Biochemist: The site on this VOC family protein from Algiphilus mixes aromatic and aliphatic side chains on its strands with charged groups of both signs. How does a nanobody cover the greasy parts without leaving those charges poorly paired?

The target sequence is: MSGIGIDGVRQIAVTVSDLDRAVHFYADVLGMDLRFRNEKLAFFDCGTTRLLLALKGQDDADGIVLYFEVADIFTAVDTLRDSGIAIEKEPACLARMAGRAMWVSFFRDSEGALAALIAEHADDGGTDAPDAA

The starting nanobody is: QVQLQESGGGLVQAGGSLRLSCAASGRTSSIDDMGWFRQAPGKEREFVAAVDWSSGSTYNADSVKGRFTISRDNAKNTVSLQMNSLKPEDTAVYYCAAIRVIPGYLDYVFYWGQGTQVTVSS

Co-folded model of the target and the binder:
């Protein structure tokens, strides 16, 4: 095993300036399967990778965020931290369902670009998702 | 922690109507959207409808457009799904969902209810 044990890219997020226009392009022009949308986010299936279209805020730069899948997000984050990588957001639970929990963490790569780890863990019932105040 | 409780499921004949309701409790002040997903036996959970909590904008899956209407009651922290012209293919467990989009555009949390069964007989 090398590094933190990345198993693949589970999700790709693309920031967009006009979500309705982007949803039309991916769903109607490209024929992709829209799995969910609201005013700020849209999810599409793309094989085993999920495409997230995310509305960017005013003055935000365009960007792509890769969500790398790992088996154990806590171990992976500790490894990154021990290597001197700044963890932008500590692991937090995205969702719980059917005894499984999805976790995400954010960090900055060598270029300062945002990247993420994502992992599915057994739901042990103990960890709350962080709330924003 | 947000807890979601669905109600209103049951058995209905094709062409009939049913109204689902979902009440949110706990730390509900940060919810951005509420909505409904459904899962038929042997199928993946699929999106049905959602409503933005602040703007009231709604989004429906193509399969239910014109038949299902989602509505909200912010004072009661509830969302409802009016299902008209029901078809046997609408038979599924319907799950309420709440979504929080964390500041920034790339982070989110989904909260799920336990589900309520809707069965549409021919």
């Amino acid at each position: 095993m090398s590094g933190i044990g990345i198993d693949g890219v589970r999700q790709i997020a693309v920031t967009v300036s006009d979500l309705d226009r982007a949803v039309h392009f991916y769903a109607d022009v490209l024929g992709m399967d829209l799995r969910f949308r609201n005013e700020k986010l849209a999810f599409f299936d793309c094989g085993t990778t999920r495409l997230l279209l995310a509305l960017k805020g005013q003055d935000d730069a365009d960007g792509i965020v890769l969500y790398f899948e790992v088996a154990d997000i806590f171990t992976a984050v500790d490894t990154l931290r021990d290597s001197g990588i700044a963890i932008e957001k500590e692991p937090a639970c995205l969702a719980r369902m059917a005894g499984r929990a999805m976790w995400v963490s954010f960090f900055r790569d060598s270029e300062g670009a945002l990247a993420a780890l994502i992992a599915e863990h057994a739901d042990d019932g103990g960890t709350d998702a962080p709330d924003a105040a | 922690q947000v807890q979601l409780q669905e109600s209103g499921g049951g058995l209905v004949q094709a062409g009939g109507s049913l109204r689902l309701s979902c009440a949110a409790s706990g730390r509900t002040s940060s919810i951005d959207d509420m909505g409904w997903f459904r899962q038929a036996p042997g199928k993946e959970r699929e999106f049905v409808a959602a409503v933005d909590w602040s703007s009231g904008s709604t989004y429906n899956a193509d399969s239910v457009k014109g038949r299902f209407t989602i509505s909200r009651d912010n004072a009661k922290n509830t969302v409802s799904l009016q299902m008209n012209s029901l078809k046997p293919e609408d038979t599924a467990v319907y799950y309420c969902a709440a979504i929080r989009v964390i500041p920034g555009y790339l982070d989110y949390v989904f909260y799920w209810g336990q589900g309520t069964q809707v069965t549409v007989s021919s």

Structural biologist: Every structure and binding effect we discuss is computed, and none is measured. Numbering runs sequentially along each chain, with no antibody scheme. Each step makes two changes to the incumbent, the best binder so far, so their separate effects are matters of inference.

Biochemist: How does binding shift, if at all, with Ile102Tyr and Tyr108Trp in CDR3?

Structural biologist: Predicted binding shifts downward. Tyr102 reaches target Asp131 and Ala132, but Trp108 loses the tyrosine's hydrogen bond to target Gln11 and its packing against Phe43 and Leu94. The larger ring may fit poorly.

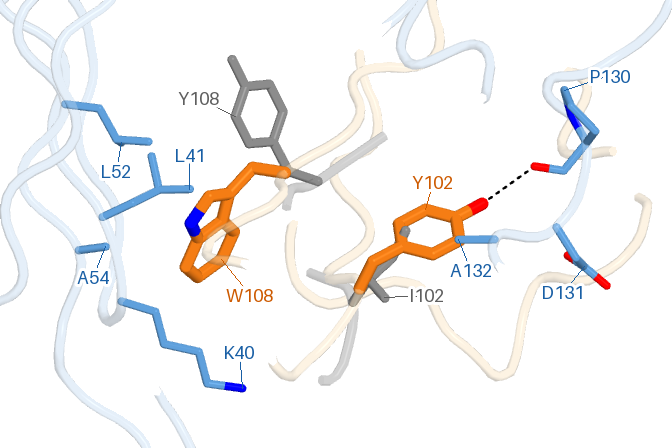
Tyr108Trp and Ile102Tyr, old side chains gray and new orange, with target Leu41, Leu52, Asp131 and Ala132 in blue. Here and below, any dashes link polar atoms that lie close in one sampled model; the text goes by what most predictions agree on, which may be fewer bonds.

Biochemist: Is Asp33Glu in CDR1 with Tyr111His in CDR3 predicted to bind more strongly?

Structural biologist: No, it appears far weaker. Asp33 hydrogen-bonds to target Asn38, while Tyr111 has no regular partner. A longer acid might spoil that bond, but the variant cannot be placed reliably enough to tell.

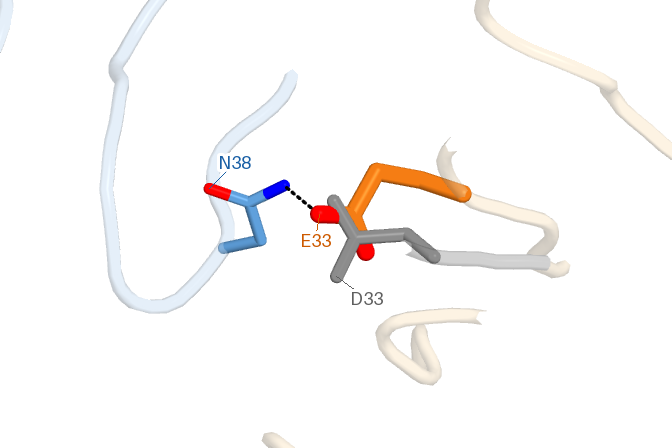
Asp33Glu with target Asn38.

Biochemist: Do Arg100Gly and Asp107Pro in CDR3 give tighter binding than the incumbent?

Structural biologist: No, modelled binding is weaker. Arg100 rests against target Ala132, and Asp107 forms a salt bridge with target Lys89. The replacements remove those side chains and may reshape the loop, though their contacts are uncertain.

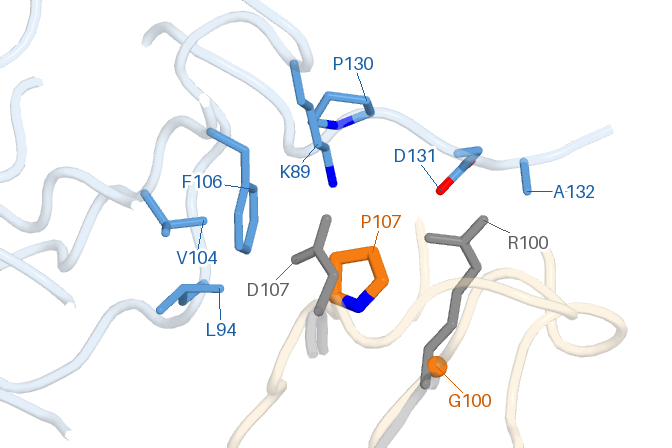
Asp107Pro and Arg100Gly laid onto the earlier pose, with target Lys89, Phe106 and Ala132.

Biochemist: Would Leu106Val with Tyr111Lys, both in CDR3, be a stronger or weaker candidate?

Structural biologist: Far weaker, the prediction suggests. Leu106 touches target Val65 and makes a backbone hydrogen bond to Tyr67. The variant has no dependable bound arrangement, so contacts cannot explain the drop.

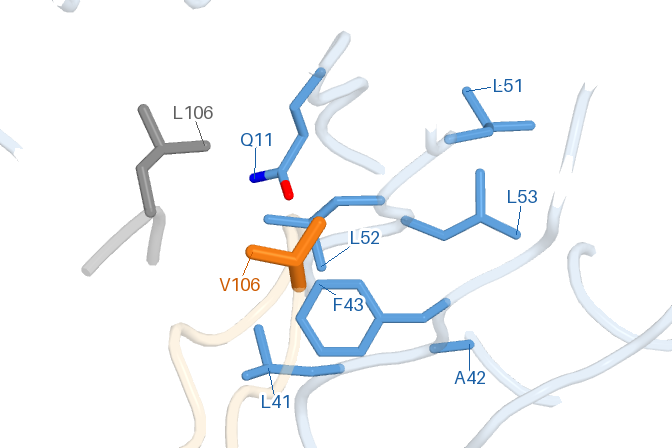
Leu106Val laid onto the earlier pose, with target Gln11, Leu41, Phe43 and Leu52.

Biochemist: What is the expected outcome of Ser57Thr in CDR2 with Asp107Met?

Structural biologist: Probably improved binding, and both changes enter the incumbent. Thr57 keeps serine's hydrogen bond to target Glu39. Met107 gives up the salt bridge and lies against target Leu94 and Met102, a nonpolar patch that plausibly suits a flexible, uncharged chain. Binder Tyr105 gains a backbone hydrogen bond to target Tyr67, while binder Tyr108 loses its bond to Gln11.

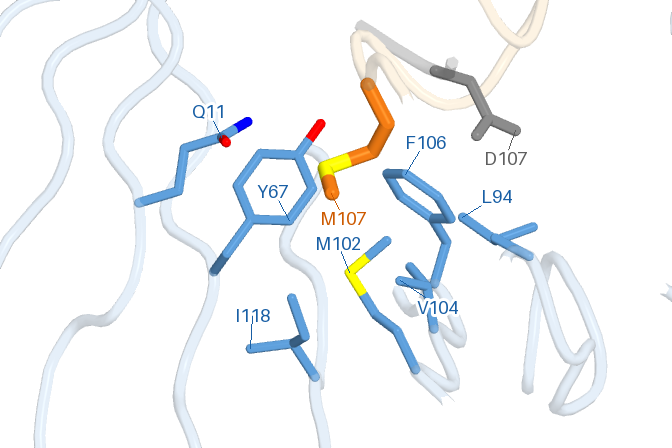
Asp107Met with target Tyr67, Leu94, Met102 and Ile118.

Biochemist: Which way does binding move with Asp52Ser in CDR2 and Val109Phe in CDR3?

Structural biologist: Upward in the prediction, and both are carried forward. Asp52 sits close to another acid, target Glu39, and serine replaces that likely repulsion with a hydrogen bond. Phe109 keeps valine's contacts with target Leu94 and Ala95 and extends to Met102. Either change could account for the gain.

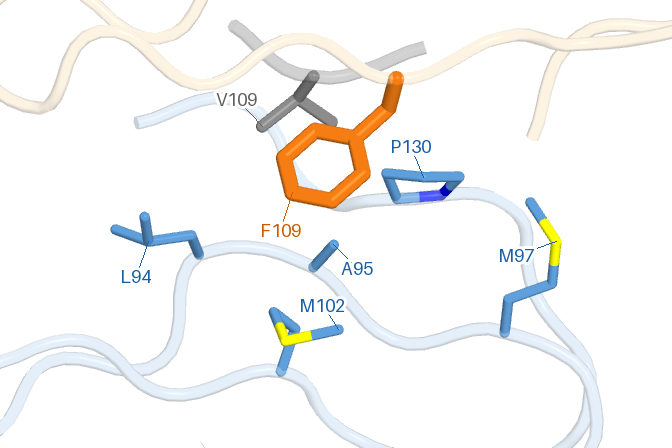
Val109Phe with target Leu94, Ala95 and Met102.

Biochemist: Is Ser54Gly in CDR2 with Tyr111Asn predicted to strengthen binding?

Structural biologist: No, it appears comparable, so the incumbent stays. Ser54 only grazes target Glu39, and Gly54, Tyr111 and Asn111 make no lasting contact, so little seems to be at stake.

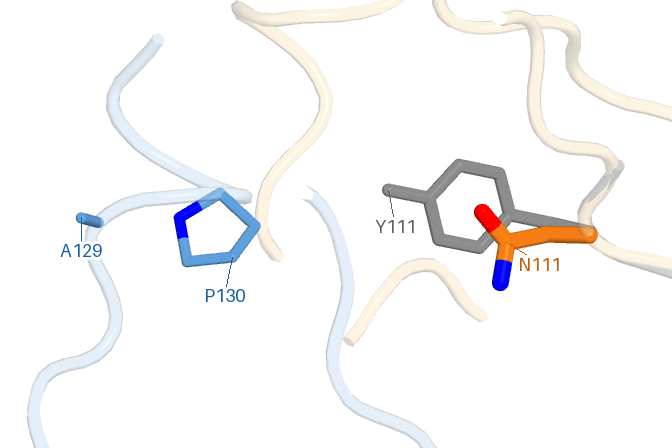
Tyr111Asn with target Ala129 and Pro130.

Biochemist: Does Ser55Tyr in CDR2 with Tyr105Leu in CDR3 bind more tightly than the incumbent?

Structural biologist: No, computed binding is far weaker. Tyr55 touches target Glu39 without serine's hydrogen bond. Tyr105 spreads across target Lys89, Leu94, Val104 and Phe106, whereas leucine keeps the backbone bond but loses Leu94 and Val104. A broad ring probably covers this surface better.

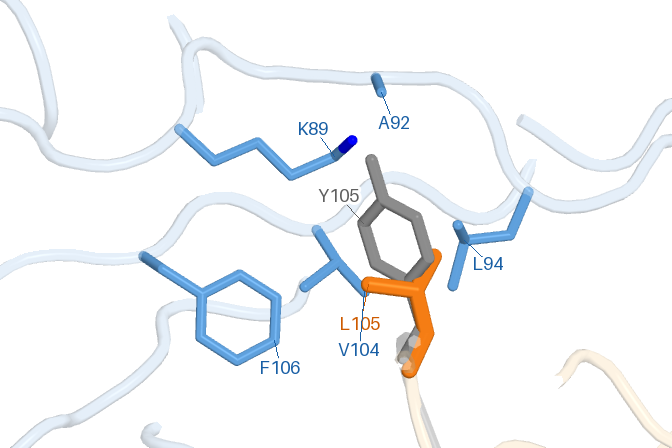
Tyr105Leu with target Lys89, Leu94, Val104 and Phe106.

Biochemist: Would Asp33Tyr, with Phe110Glu in CDR3, make a stronger or weaker candidate?

Structural biologist: Weaker, as modelled. Tyr33 retains the contacts with target Phe36 and Asn38. Glu110 trades packing against target Phe36 for a salt bridge to Arg35, the binder shifts, and its framework Phe47 also leaves Phe36. The charge pair may not repay the lost aromatic packing.

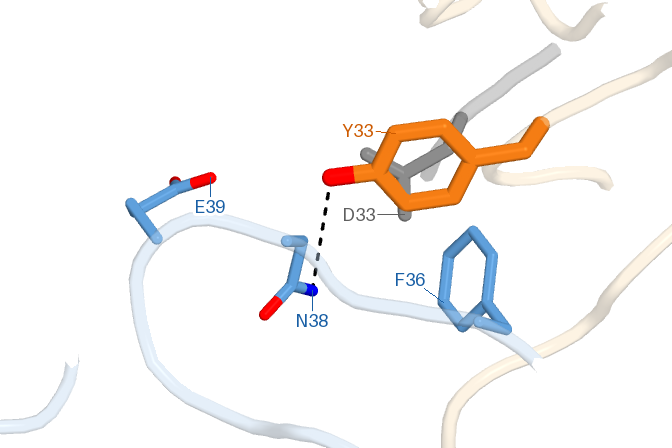
Asp33Tyr with target Phe36, Asn38 and Glu39.

Biochemist: What should we expect from Tyr108His with Phe110Leu?

Structural biologist: Diminished binding is the prediction. His108 keeps target Phe43 and Leu52 and adds a hydrogen bond to Arg50. Position 110 moves from target Phe36 to Phe43 as the binder shifts, and binder Arg27 loses its salt bridge to Asp131. Leaving Phe36 may again be costly.

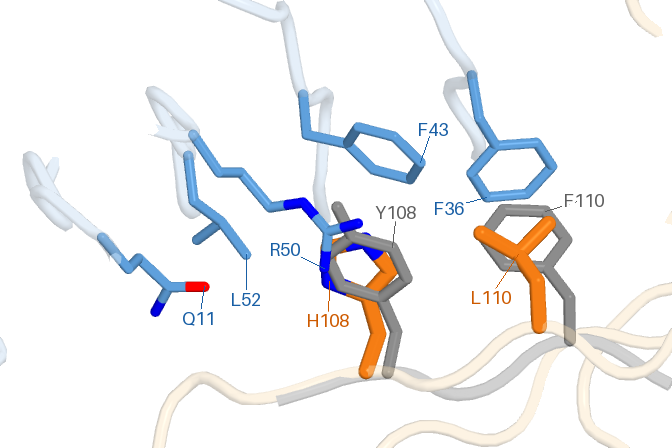
Tyr108His and Phe110Leu with target Phe36, Phe43, Arg50 and Leu52.

Biochemist: How does binding respond to Asp33Asn, with Gly104Gln in CDR3?

Structural biologist: It is predicted to fall. Asn33 preserves aspartate's contacts, but Gln104 loses glycine's backbone hydrogen bond to target Lys89, perhaps because that bond needs a conformation that glycine adopts more easily. Binder Phe37 also parts from target Phe36.

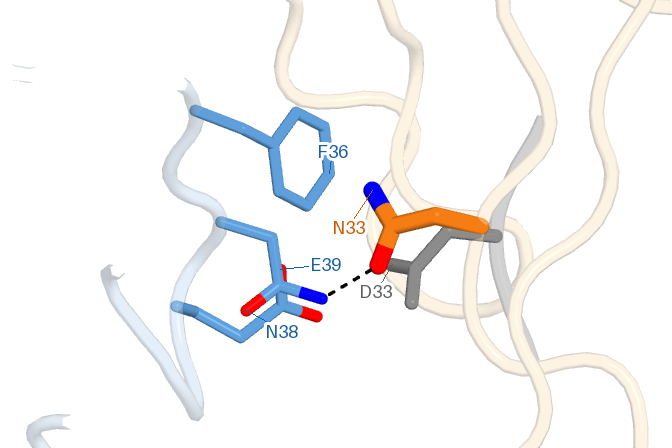
Asp33Asn with target Phe36, Asn38 and Glu39.

Biochemist: Is Met107Ser with Tyr108Ala predicted to bind more strongly?

Structural biologist: No, it appears weaker. In the incumbent, Met107 nestles among target Tyr67, Leu94, Val104 and Ile118, whereas serine hardly reaches the surface. Ala108 keeps target Phe43 and swaps Leu52 for Leu41. Lost nonpolar packing is a likely cause.

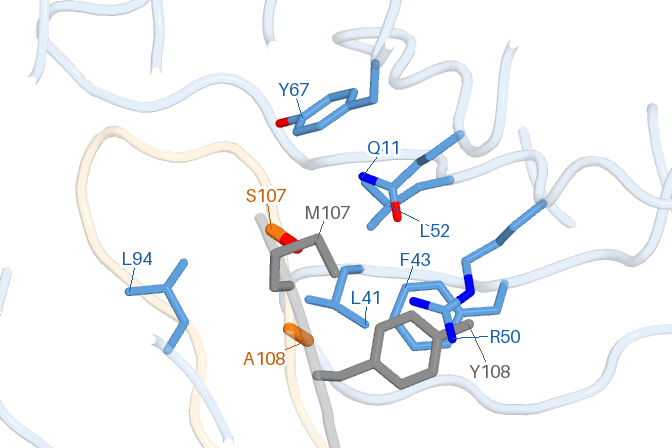
Tyr108Ala and Met107Ser with target Leu41, Phe43, Tyr67 and Leu94.

Biochemist: Do Tyr105Asp and Phe109Asp tighten binding relative to the incumbent?

Structural biologist: No, predicted binding is far weaker. Asp105 loses the tyrosine's contacts and merely brushes target Leu52, while Asp109 retains only target Ala95. Short carboxylates are costly to take out of water and probably make poor partners for this largely hydrophobic face.

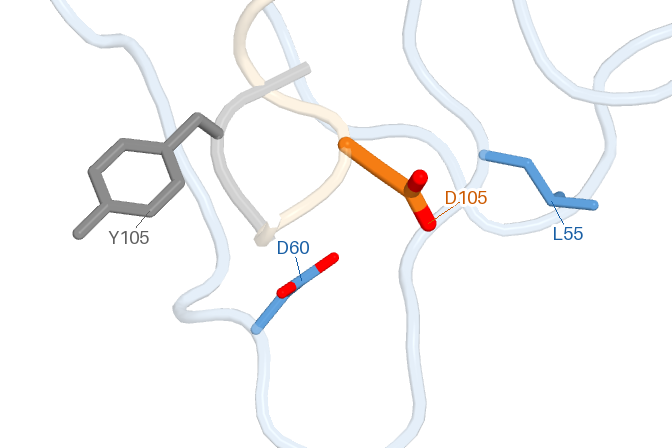
Tyr105Asp, with the old binder laid onto the new pose, and target Leu55 and Asp60.

Biochemist: Is Arg27Ala in CDR1 with Leu106Val a stronger or weaker candidate?

Structural biologist: Weaker, by prediction. Ala27 cannot form the salt bridge to target Asp131. Val106 keeps target Ala54, adds Ala13 and Leu52, and moves its backbone bond from Gln11 to Tyr67. Both steps containing this valine fare worse, but neither isolates it.

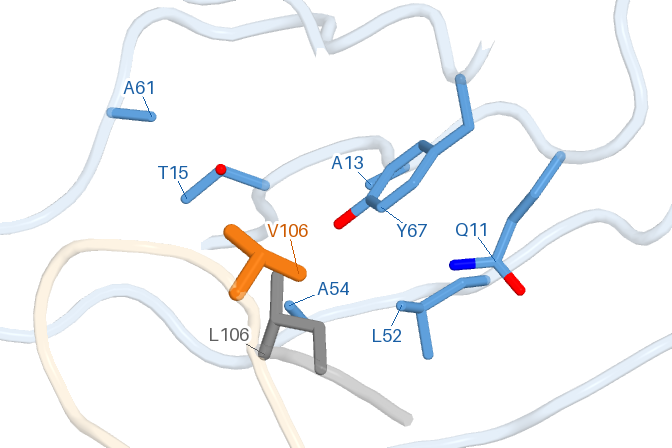
Leu106Val with target Gln11, Ala13, Leu52, Ala54 and Tyr67.

Biochemist: What is the expected result of Tyr59Arg in CDR2 with Leu106Phe?

Structural biologist: Probably unchanged binding, so neither is kept. Phe106 spreads over target Ala13, Thr15, Ala54, Val65 and Leu114. Arg59 loses tyrosine's contacts with target Asn38 and Glu39 and puts positive charge beside Arg37. A gain and a loss may cancel.

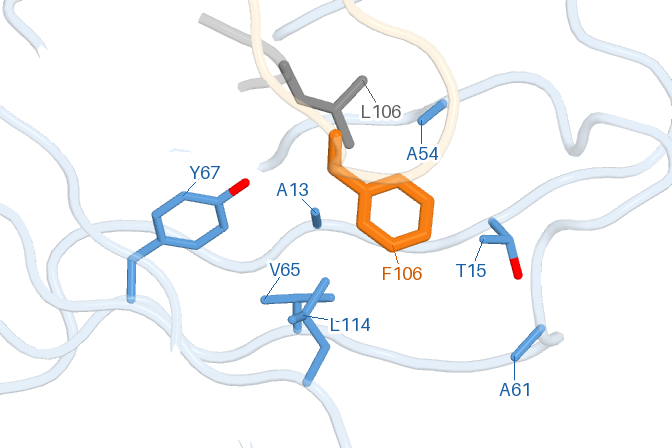
Leu106Phe with target Ala13, Thr15, Ala54, Val65 and Leu114.

Biochemist: Does binding shift with Val101Ile and Tyr108Pro in CDR3?

Structural biologist: Computed binding shifts upward, and this becomes the incumbent. Ile101, like valine, touches target Leu41. Pro108 keeps target Phe43 and meets Arg50, while binder Leu106 takes over the contact with target Leu52. Proline may steady the loop, or isoleucine may fill its space better.

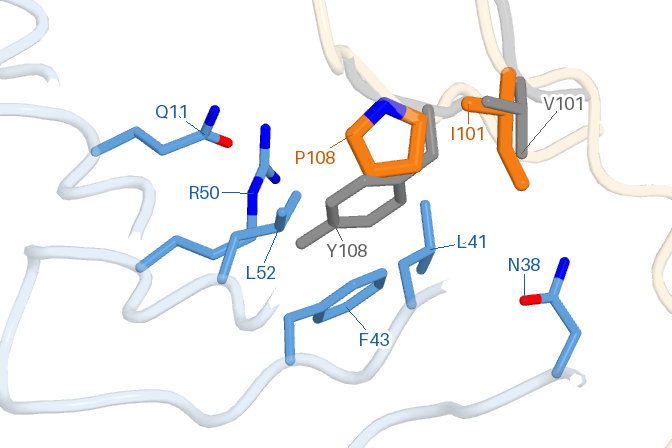
Tyr108Pro and Val101Ile with target Leu41, Phe43, Arg50 and Leu52.

Biochemist: Is Tyr59Ile with Ile101Leu predicted to bind more strongly?

Structural biologist: No, it appears to bind more weakly. Ile59 keeps target Arg37 and Asn38 but loses Glu39. Leu101 still touches target Leu41, yet binder Gly104 loses a backbone bond to target Asp59, and binder Leu106 leaves target Leu52. Shorter reach or a disturbed loop could be responsible.

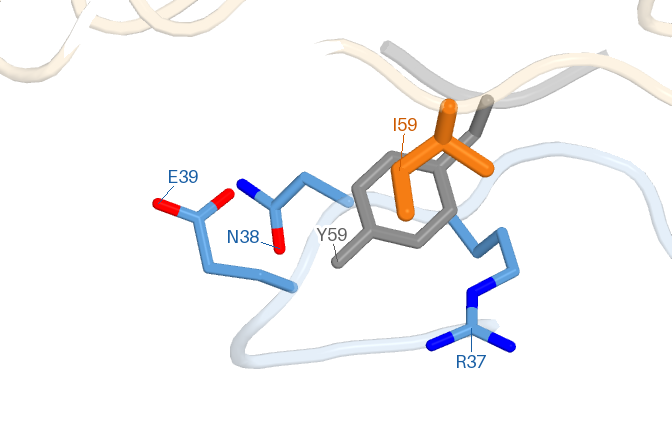
Tyr59Ile with target Arg37, Asn38 and Glu39.

Biochemist: Which design is best overall?

Structural biologist: The one carrying Asp52Ser, Ser57Thr, Val101Ile, Asp107Met, Tyr108Pro and Val109Phe. It is predicted to bind far better than the start, with a confidently modelled interface.

Its sequence is: QVQLQESGGGLVQAGGSLRLSCAASGRTSSIDDMGWFRQAPGKEREFVAAVSWSSGTTYNADSVKGRFTISRDNAKNTVSLQMNSLKPEDTAVYYCAAIRIIPGYLMPFFYWGQGTQVTVSS

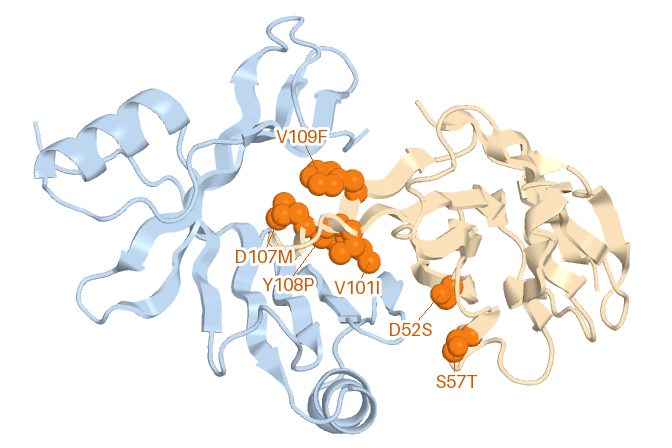
The final complex, target pale blue and binder pale orange, with side chains that differ from the start as orange spheres.

Biochemist: So what does this target want from a binder?

Structural biologist: The predictions favor a largely hydrophobic CDR3 lying across its strands. That means aromatic rings at binder positions 105 and 109 and methionine at 107 around target Leu94, isoleucine at 101 against Leu41, and proline at 108 against Phe43. Binder Gly104, Tyr105 and Leu106 supply backbone hydrogen bonds, while Phe37, Phe47 and Phe110 gather around target Phe36.

At the polar edge, they favor binder Asp33 bonding to target Asn38, a small neutral donor at 52 facing target Glu39, and binder Tyr59 along that same stretch. Bearing in mind that every change comes paired, they argue against acids or small polar groups on the hydrophobic face, like charges side by side, and giving up Gly104 or the rings at 105 and 110.